A valine on one of the target's strands sat where the nanobody's CDR1 and CDR2 met, with side chains from both loops resting on it. The target was an HTH LytTR-type domain-containing protein from an unclassified Flavihumibacter. All structures were computed, and the changes in binding came from a model's assessment of each variant's interface, not from measurement.

Target sequence: MVTEELLIRNGKKWVVVPQTQIKYIVSENKLCKVVTATHEYLLSTPLQVLEADLPGHVFIKVHRSCIVAWSSITAITDSAIFIDKLELPVSRKILMDIKNRYQKKYY

Starting nanobody: QVQLQESGGGLVQPGGSLRLSCAASGDISKFFSMGWYRQSPGKQRELVATIVGKDLRMHVYSVKGRFTISRENAKNAWYLQMNSLKPEDTGVYYCHALSRDGEQSWGQGTQVTVSS

Numbering is sequential along each chain, not by an antibody scheme. That valine was the target's Val26, contacted by the binder's Phe32, Val52 and Leu56. Nearby, the binder's His59 and Tyr61 made backbone hydrogen bonds to the target's Glu87 and Lys85. Each trial edited the incumbent, meaning the best binder so far.

## Trial 1

F32I and S33N changed CDR1, and D55Q changed CDR2. The binder's Phe32 had lain against the target's Val26, Ser27, Glu28, Leu31, Lys33 and Leu42, while Ser33 and Asp55 only grazed target Lys33 and His63, respectively.

The edits left the predicted hold on the target far looser than the incumbent's. The complex could not be modelled confidently. Losing the broad aromatic ring was a plausible cause, though no edit was isolated.

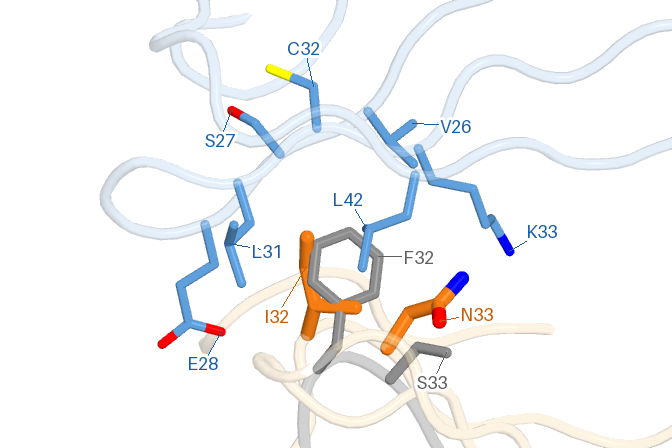
F32I and S33N beside target Val26, Leu31 and Lys33, with old side chains gray, new ones orange and target residues blue. These views use one predicted model apiece and draw its polar contacts as dashes; some don't hold up in repeat predictions, and the text doesn't count them.

## Trial 2

F32L replaced the same ring, D55G removed the side chain near target His63, and S99A changed a CDR3 serine that brushed target Leu42.

In the model, the combination appeared neutral, and the incumbent stayed. Leu32 packed only against target Glu28, Gly55 had no stable contact, and Ala99 still brushed Leu42. The contacts did not explain how so much packing could be lost without cost.

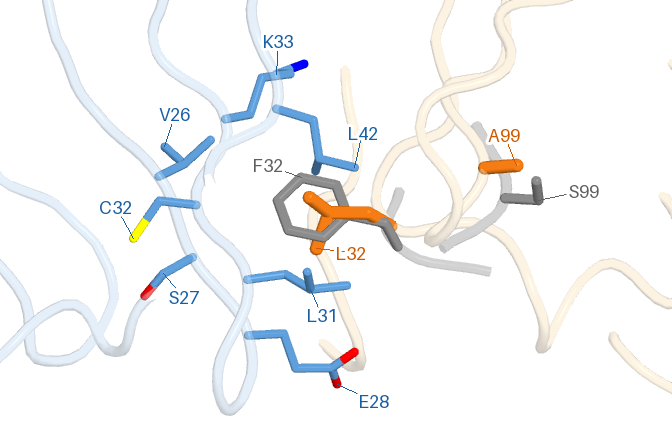
F32L and S99A with target Val26, Glu28, Leu31 and Leu42.

## Trial 3

G53F put a ring on a CDR2 glycine that had only skimmed target Glu28.

Taken alone, this variant was predicted to bind far less tightly than the incumbent. No reliable placement emerged. Glycine fits tight spaces and allows unusual backbone angles, and phenylalanine may have failed on either requirement.

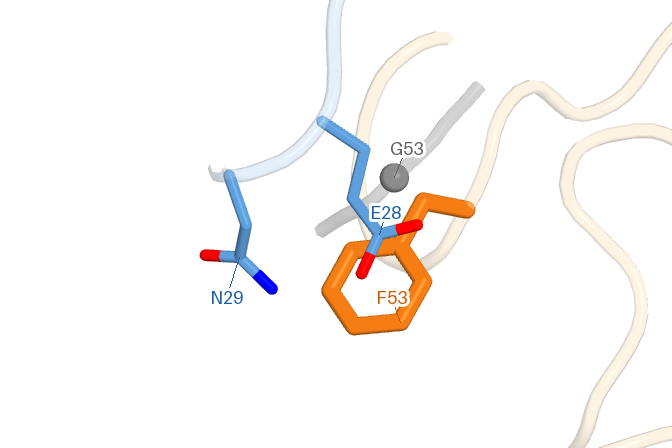
G53F near target Glu28 and Asn29.

## Trial 4

S99A, R100P and G102E all fell in CDR3. Arg100 had formed a salt bridge with target Glu28 and packed on Leu31, while Ser99 and Gly102 lightly touched target Leu42.

The computed grip remained about as it was, so the edits were not kept. Ala99 and Pro100 made no lasting contact, but Glu102 lay against target Leu31 and Leu42. Binder Leu98 took over the Leu42 contact from Phe32, and binder Leu56 reached target Leu88. New packing may have offset the lost salt bridge.

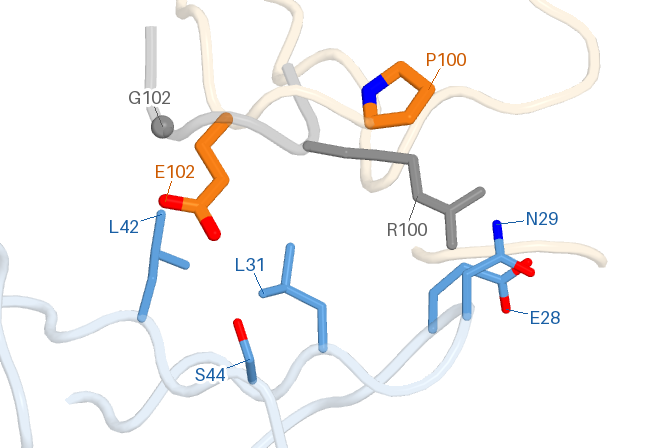
R100P and G102E near target Glu28, Leu31 and Leu42.

## Trial 5

F32P replaced the ring covering the target's Val26 to Leu42 patch, and G53M lengthened the glycine beside target Glu28.

The pair appeared to compromise predicted binding. The binder's position became uncertain. Proline offers less surface and constrains the backbone, while methionine adds bulk, so either could have been responsible.

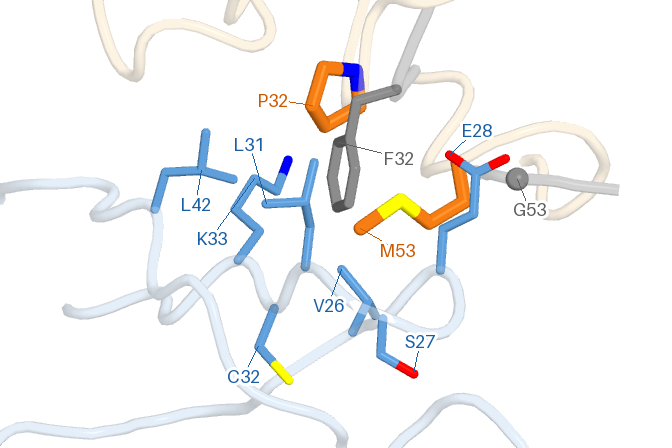
F32P and G53M with target Val26, Glu28 and Leu31.

## Trial 6

L56F enlarged a CDR2 leucine resting on target Val26, His63 and Ser65. R100K changed the arginine that met target Glu28 and Leu31.

This variant was expected to bind more tightly and became the incumbent. Phe56 kept Val26 and His63 and traded Ser65 for target Cys66 and Leu88. Lys100 stayed on Leu31 but lost the salt bridge. The ring may have filled this largely nonpolar patch better, although the credit could not be divided between the edits.

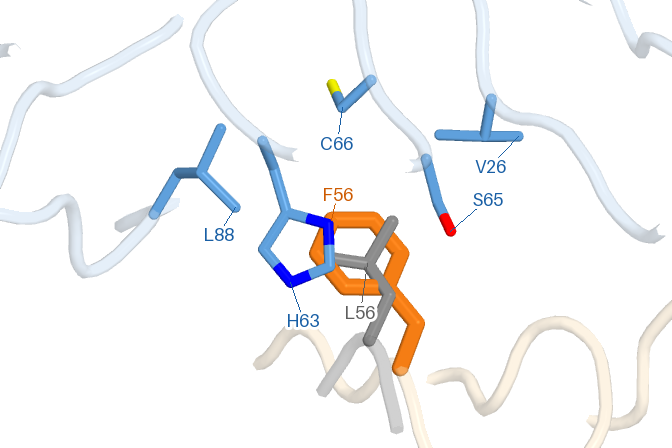
L56F among target Val26, His63, Ser65, Cys66 and Leu88.

## Trial 7

S29N changed CDR1, while D101G and E103R changed CDR3. Asp101 had grazed target Leu42, and Ser29 and Glu103 had no consistent partners.

The edits tightened the modelled hold, and all were carried forward. The new residues touched no more than the old ones, although binder Met58 gained target Val26. A shift in loop shape or the more positive charge might have helped, but direct contacts offered little explanation.

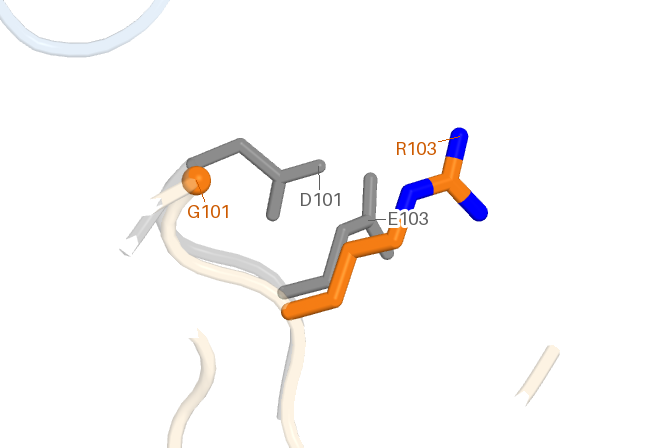
D101G and E103R, with no target residue close enough to be drawn.

## Trial 8

G53N gave the glycine by target Glu28 an amide. L98Y enlarged a CDR3 leucine that, in this incumbent, only just reached target Lys33.

The pair appeared to compromise computed binding severely. Yet Asn53 packed on target Glu28 and hydrogen-bonded to Ser65 and the Ser27 backbone. Tyr98 lay on target Lys33 and Leu42 and bonded to the Glu40 backbone. Strain or the burial of polar groups may have outweighed these additions.

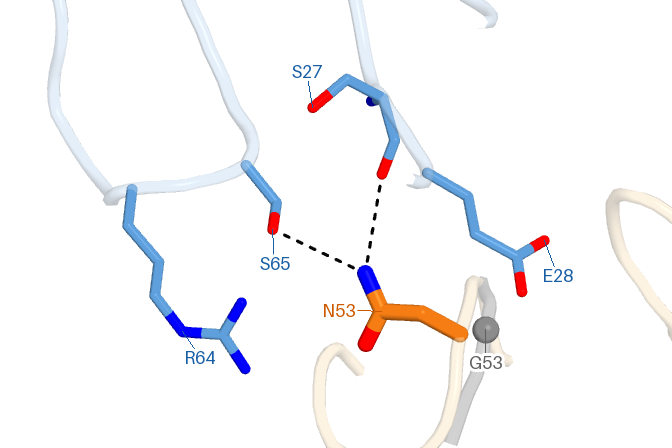
G53N near target Ser27, Glu28, Arg64 and Ser65.

## Trial 9

G53T placed a small branched side chain on the glycine skimming target Glu28.

On its own, it was predicted to bind much less tightly than the incumbent. Thr53 packed against Glu28 and binder Leu98 settled on target Lys33, but binder Met58 left target Val26. Since even threonine was costly, the position probably needed glycine's small size or backbone freedom.

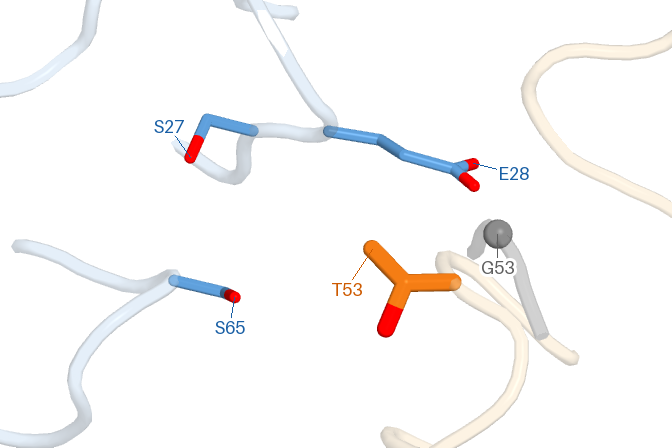
G53T beside target Ser27, Glu28 and Ser65.

## Trial 10

G53D and D55L altered CDR2, where Gly53 lightly touched target Glu28 and Asp55 now brushed target Arg64.

The predicted hold became far looser. The model found no convincing arrangement. Aspartate would again have cost the glycine's freedom, and might also have repelled Glu28, though the share due to D55L was unknown.

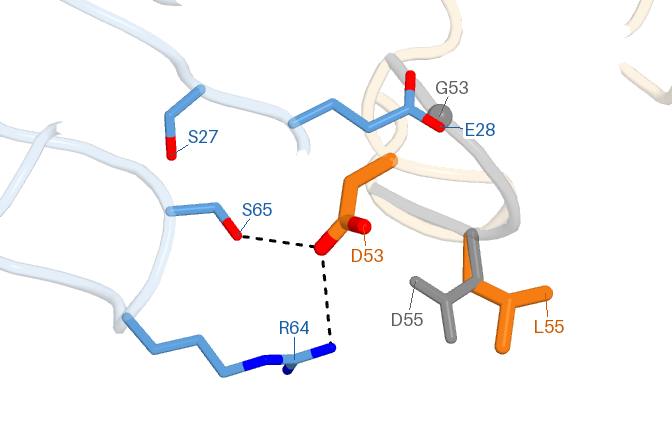
G53D and D55L near target Glu28, Arg64 and Ser65.

## Trial 11

F32A cut the CDR1 ring back to a methyl group. Phe32 had covered its original patch and, by now, target Cys32 too.

The edit appeared to damage modelled binding heavily. The binder could not be placed with confidence. This single change suggested that Phe32 was an anchor, spanning a surface that alanine could not reach across.

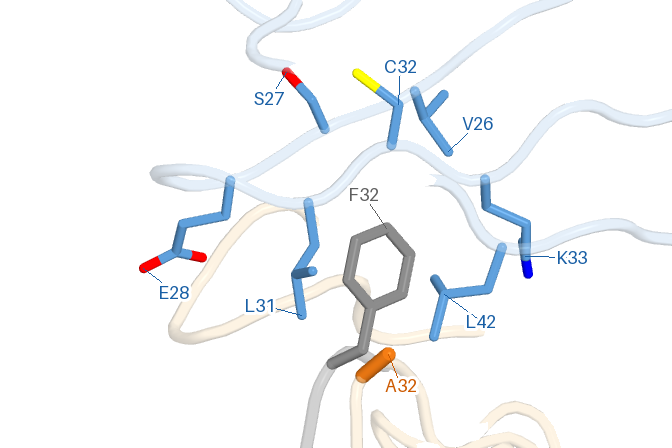
F32A facing target Val26, Leu31, Cys32, Lys33 and Leu42.

## Trial 12

F56Y added a hydroxyl to the CDR2 ring, which at this point rested on target Val26, His63, Ser65 and Cys66.

By itself, this variant was expected to bind less tightly than the incumbent. Tyr56 lost Val26 and kept the other partners, while binder Lys100 gained a salt bridge to target Glu28. Accommodating the hydroxyl may have drawn the ring off the valine, which both leucine and phenylalanine had reached.

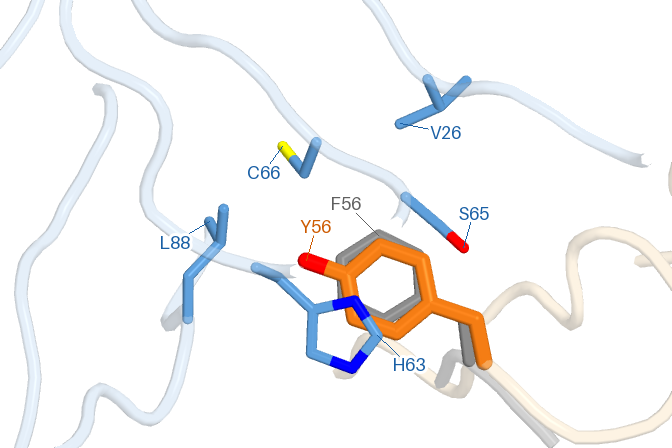
F56Y among target Val26, His63, Ser65 and Cys66.

## Trial 13

F32Y added a hydroxyl to the ring over target Val26 and Leu31, and D55E lengthened the acid near target Arg64.

These chemically modest edits left the computed hold far looser. No dependable complex was obtained. The patch may have lacked room for the hydroxyl, but D55E could also have contributed.

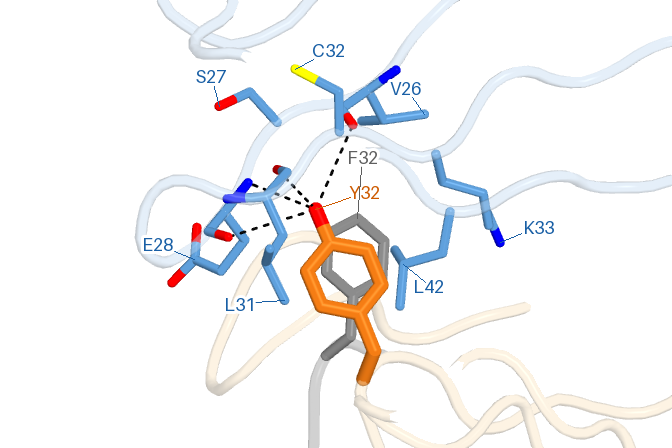
F32Y with target Val26, Glu28, Leu31 and Lys33.

## Trial 14

F56L restored leucine in place of the ring on target Val26, His63, Ser65 and Cys66. Q104E changed a CDR3 residue with no steady partner.

The pair appeared neutral in the prediction and was not adopted. Leu56 swapped Cys66 for target Leu88, and Glu104 stayed free. Binder Lys100 packed and paired with target Glu28, while binder Glu46 and Val60 lost target Lys85, and Met58 lost Val26. Leucine thus seemed workable here, a caution against crediting the sixth trial to the ring alone.

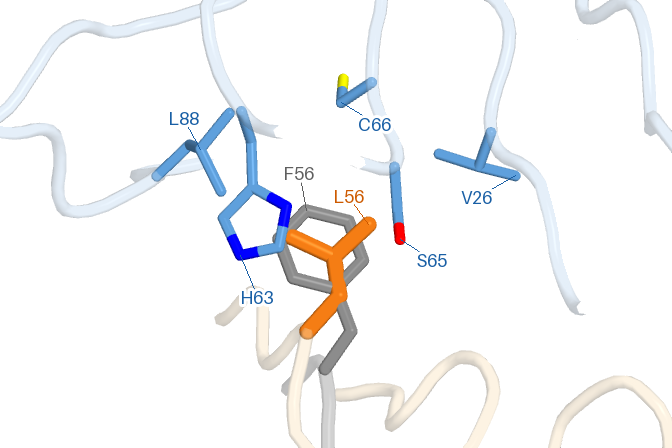
F56L among target Val26, His63, Cys66 and Leu88.

## Trial 15

F32L and F56N replaced both rings that met target Val26, and S33N changed the serine grazing target Lys33.

The variant was predicted to bind far more weakly than the incumbent. Its placement was unresolved. Because F32L had been tolerated in the second trial, the polar Asn56, Asn33 or the combination might have been responsible.

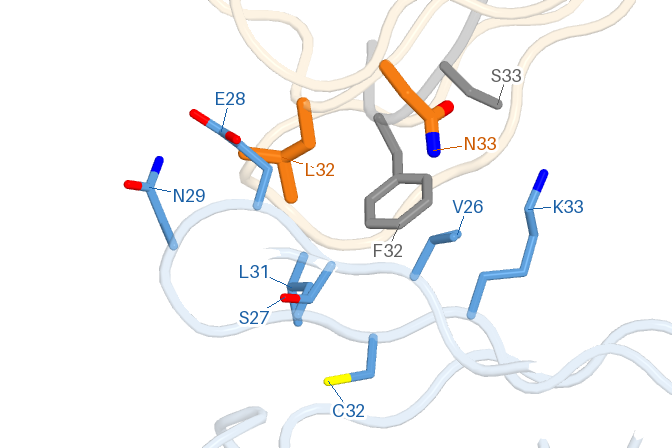
F32L and S33N near target Val26, Glu28, Leu31 and Lys33.

## Trial 16

F32M replaced the ring on the Val26 patch with a flexible chain. S33A and G102A changed residues that lightly touched target Lys33 and Leu42, respectively.

The modelled grip loosened greatly. Met32 kept all of the ring's partners except Leu42, which binder Ala102 and Leu98 now covered, and Ala33 made no stable contact. Binder Phe56 and Met58 lost target Val26, and Val60 lost target Lys85. The edits together may have shifted the binder enough to disturb CDR2.

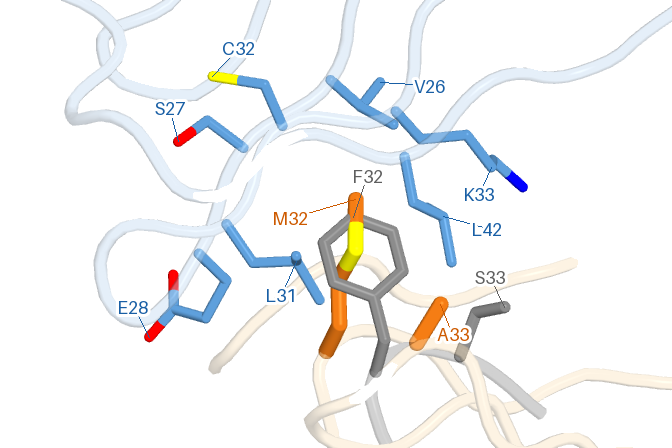
F32M and S33A with target Val26, Leu31, Lys33 and Leu42.

## Trial 17

S33D put an acid on the binder's Ser33, which had only brushed the target's Lys33.

The edit appeared to boost predicted binding, giving a new incumbent. Asp33 formed a salt bridge with that lysine. With no other edit present, this charge pair next to Phe32 was the likely reason.

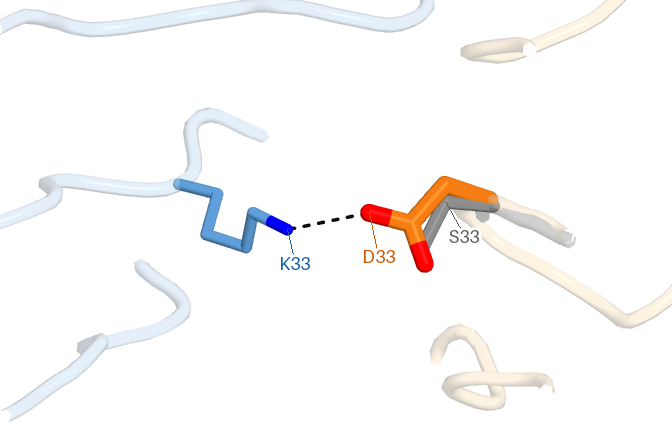
S33D beside target Lys33.

## Trial 18

G53S and R57F changed CDR2 residues that had grazed target Glu28 and Pro89, respectively.

This variant was expected to bind far less tightly than the incumbent. Neither new side chain held a contact, although binder Phe56 gained target Leu88. The result fitted a need for glycine at position 53, but R57F was not tested separately.

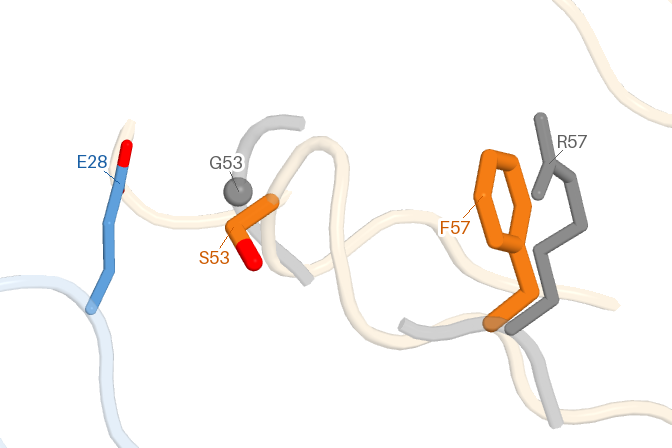
G53S and R57F with target Glu28.

## Trial 19

D33S, K100R and R103E restored starting residues. Asp33 had paired with target Lys33, Lys100 had rested on target Leu31, and Arg103 had no steady partner.

The reversions left the predicted hold looser. Ser33 merely grazed the lysine, Glu103 stayed free, and binder Phe32 lost target Cys32. Arg100 kept Leu31 and regained its salt bridge to target Glu28. That bridge apparently could not make up for the other changes, most plausibly the loss of Asp33.

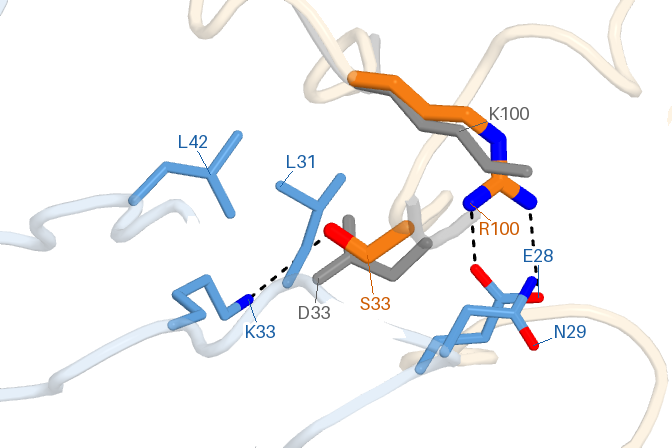
K100R and D33S near target Glu28, Leu31 and Lys33.

## What the target wanted

The best design overall came from trial 17 and carried S29N, S33D, L56F, R100K, D101G and E103R. Its interface was confidently modelled, and it was predicted to bind far better than the start.

Final nanobody: QVQLQESGGGLVQPGGSLRLSCAASGDINKFFDMGWYRQSPGKQRELVATIVGKDFRMHVYSVKGRFTISRENAKNAWYLQMNSLKPEDTGVYYCHALSKGGRQSWGQGTQVTVSS

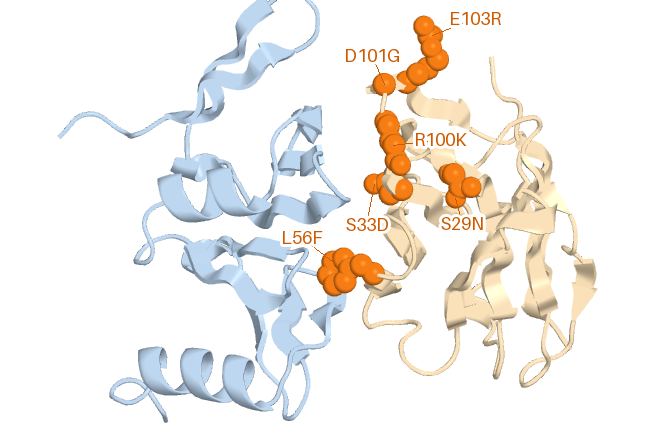
The final complex, with the target pale blue, the binder pale orange and side chains that differ from the start as orange spheres.

The predictions favored nonpolar side chains on either side of target Val26. At binder position 32 that meant phenylalanine, spreading onto target Leu31, Lys33 and Leu42, with leucine tolerated in just one combination. At position 56 it meant phenylalanine or leucine, reaching target His63. They also favored aspartate at binder position 33, opposite the target's lysine, and glycine at 53.

The rest of the modelled interface went unedited. Binder Val52 lay on target Val26, Met58 on Leu86 and Leu88, and Tyr61 on Phe82. Binder His59 and Tyr61 kept their backbone bonds, while Lys64 and Glu46 paired with target Glu87 and Lys85.

The predictions argued against any tested side chain at binder position 53, alanine at 32 and tyrosine at 56. CDR3 seemed more forgiving, with Lys100 resting on target Leu31 and a salt bridge to target Glu28 apparently optional.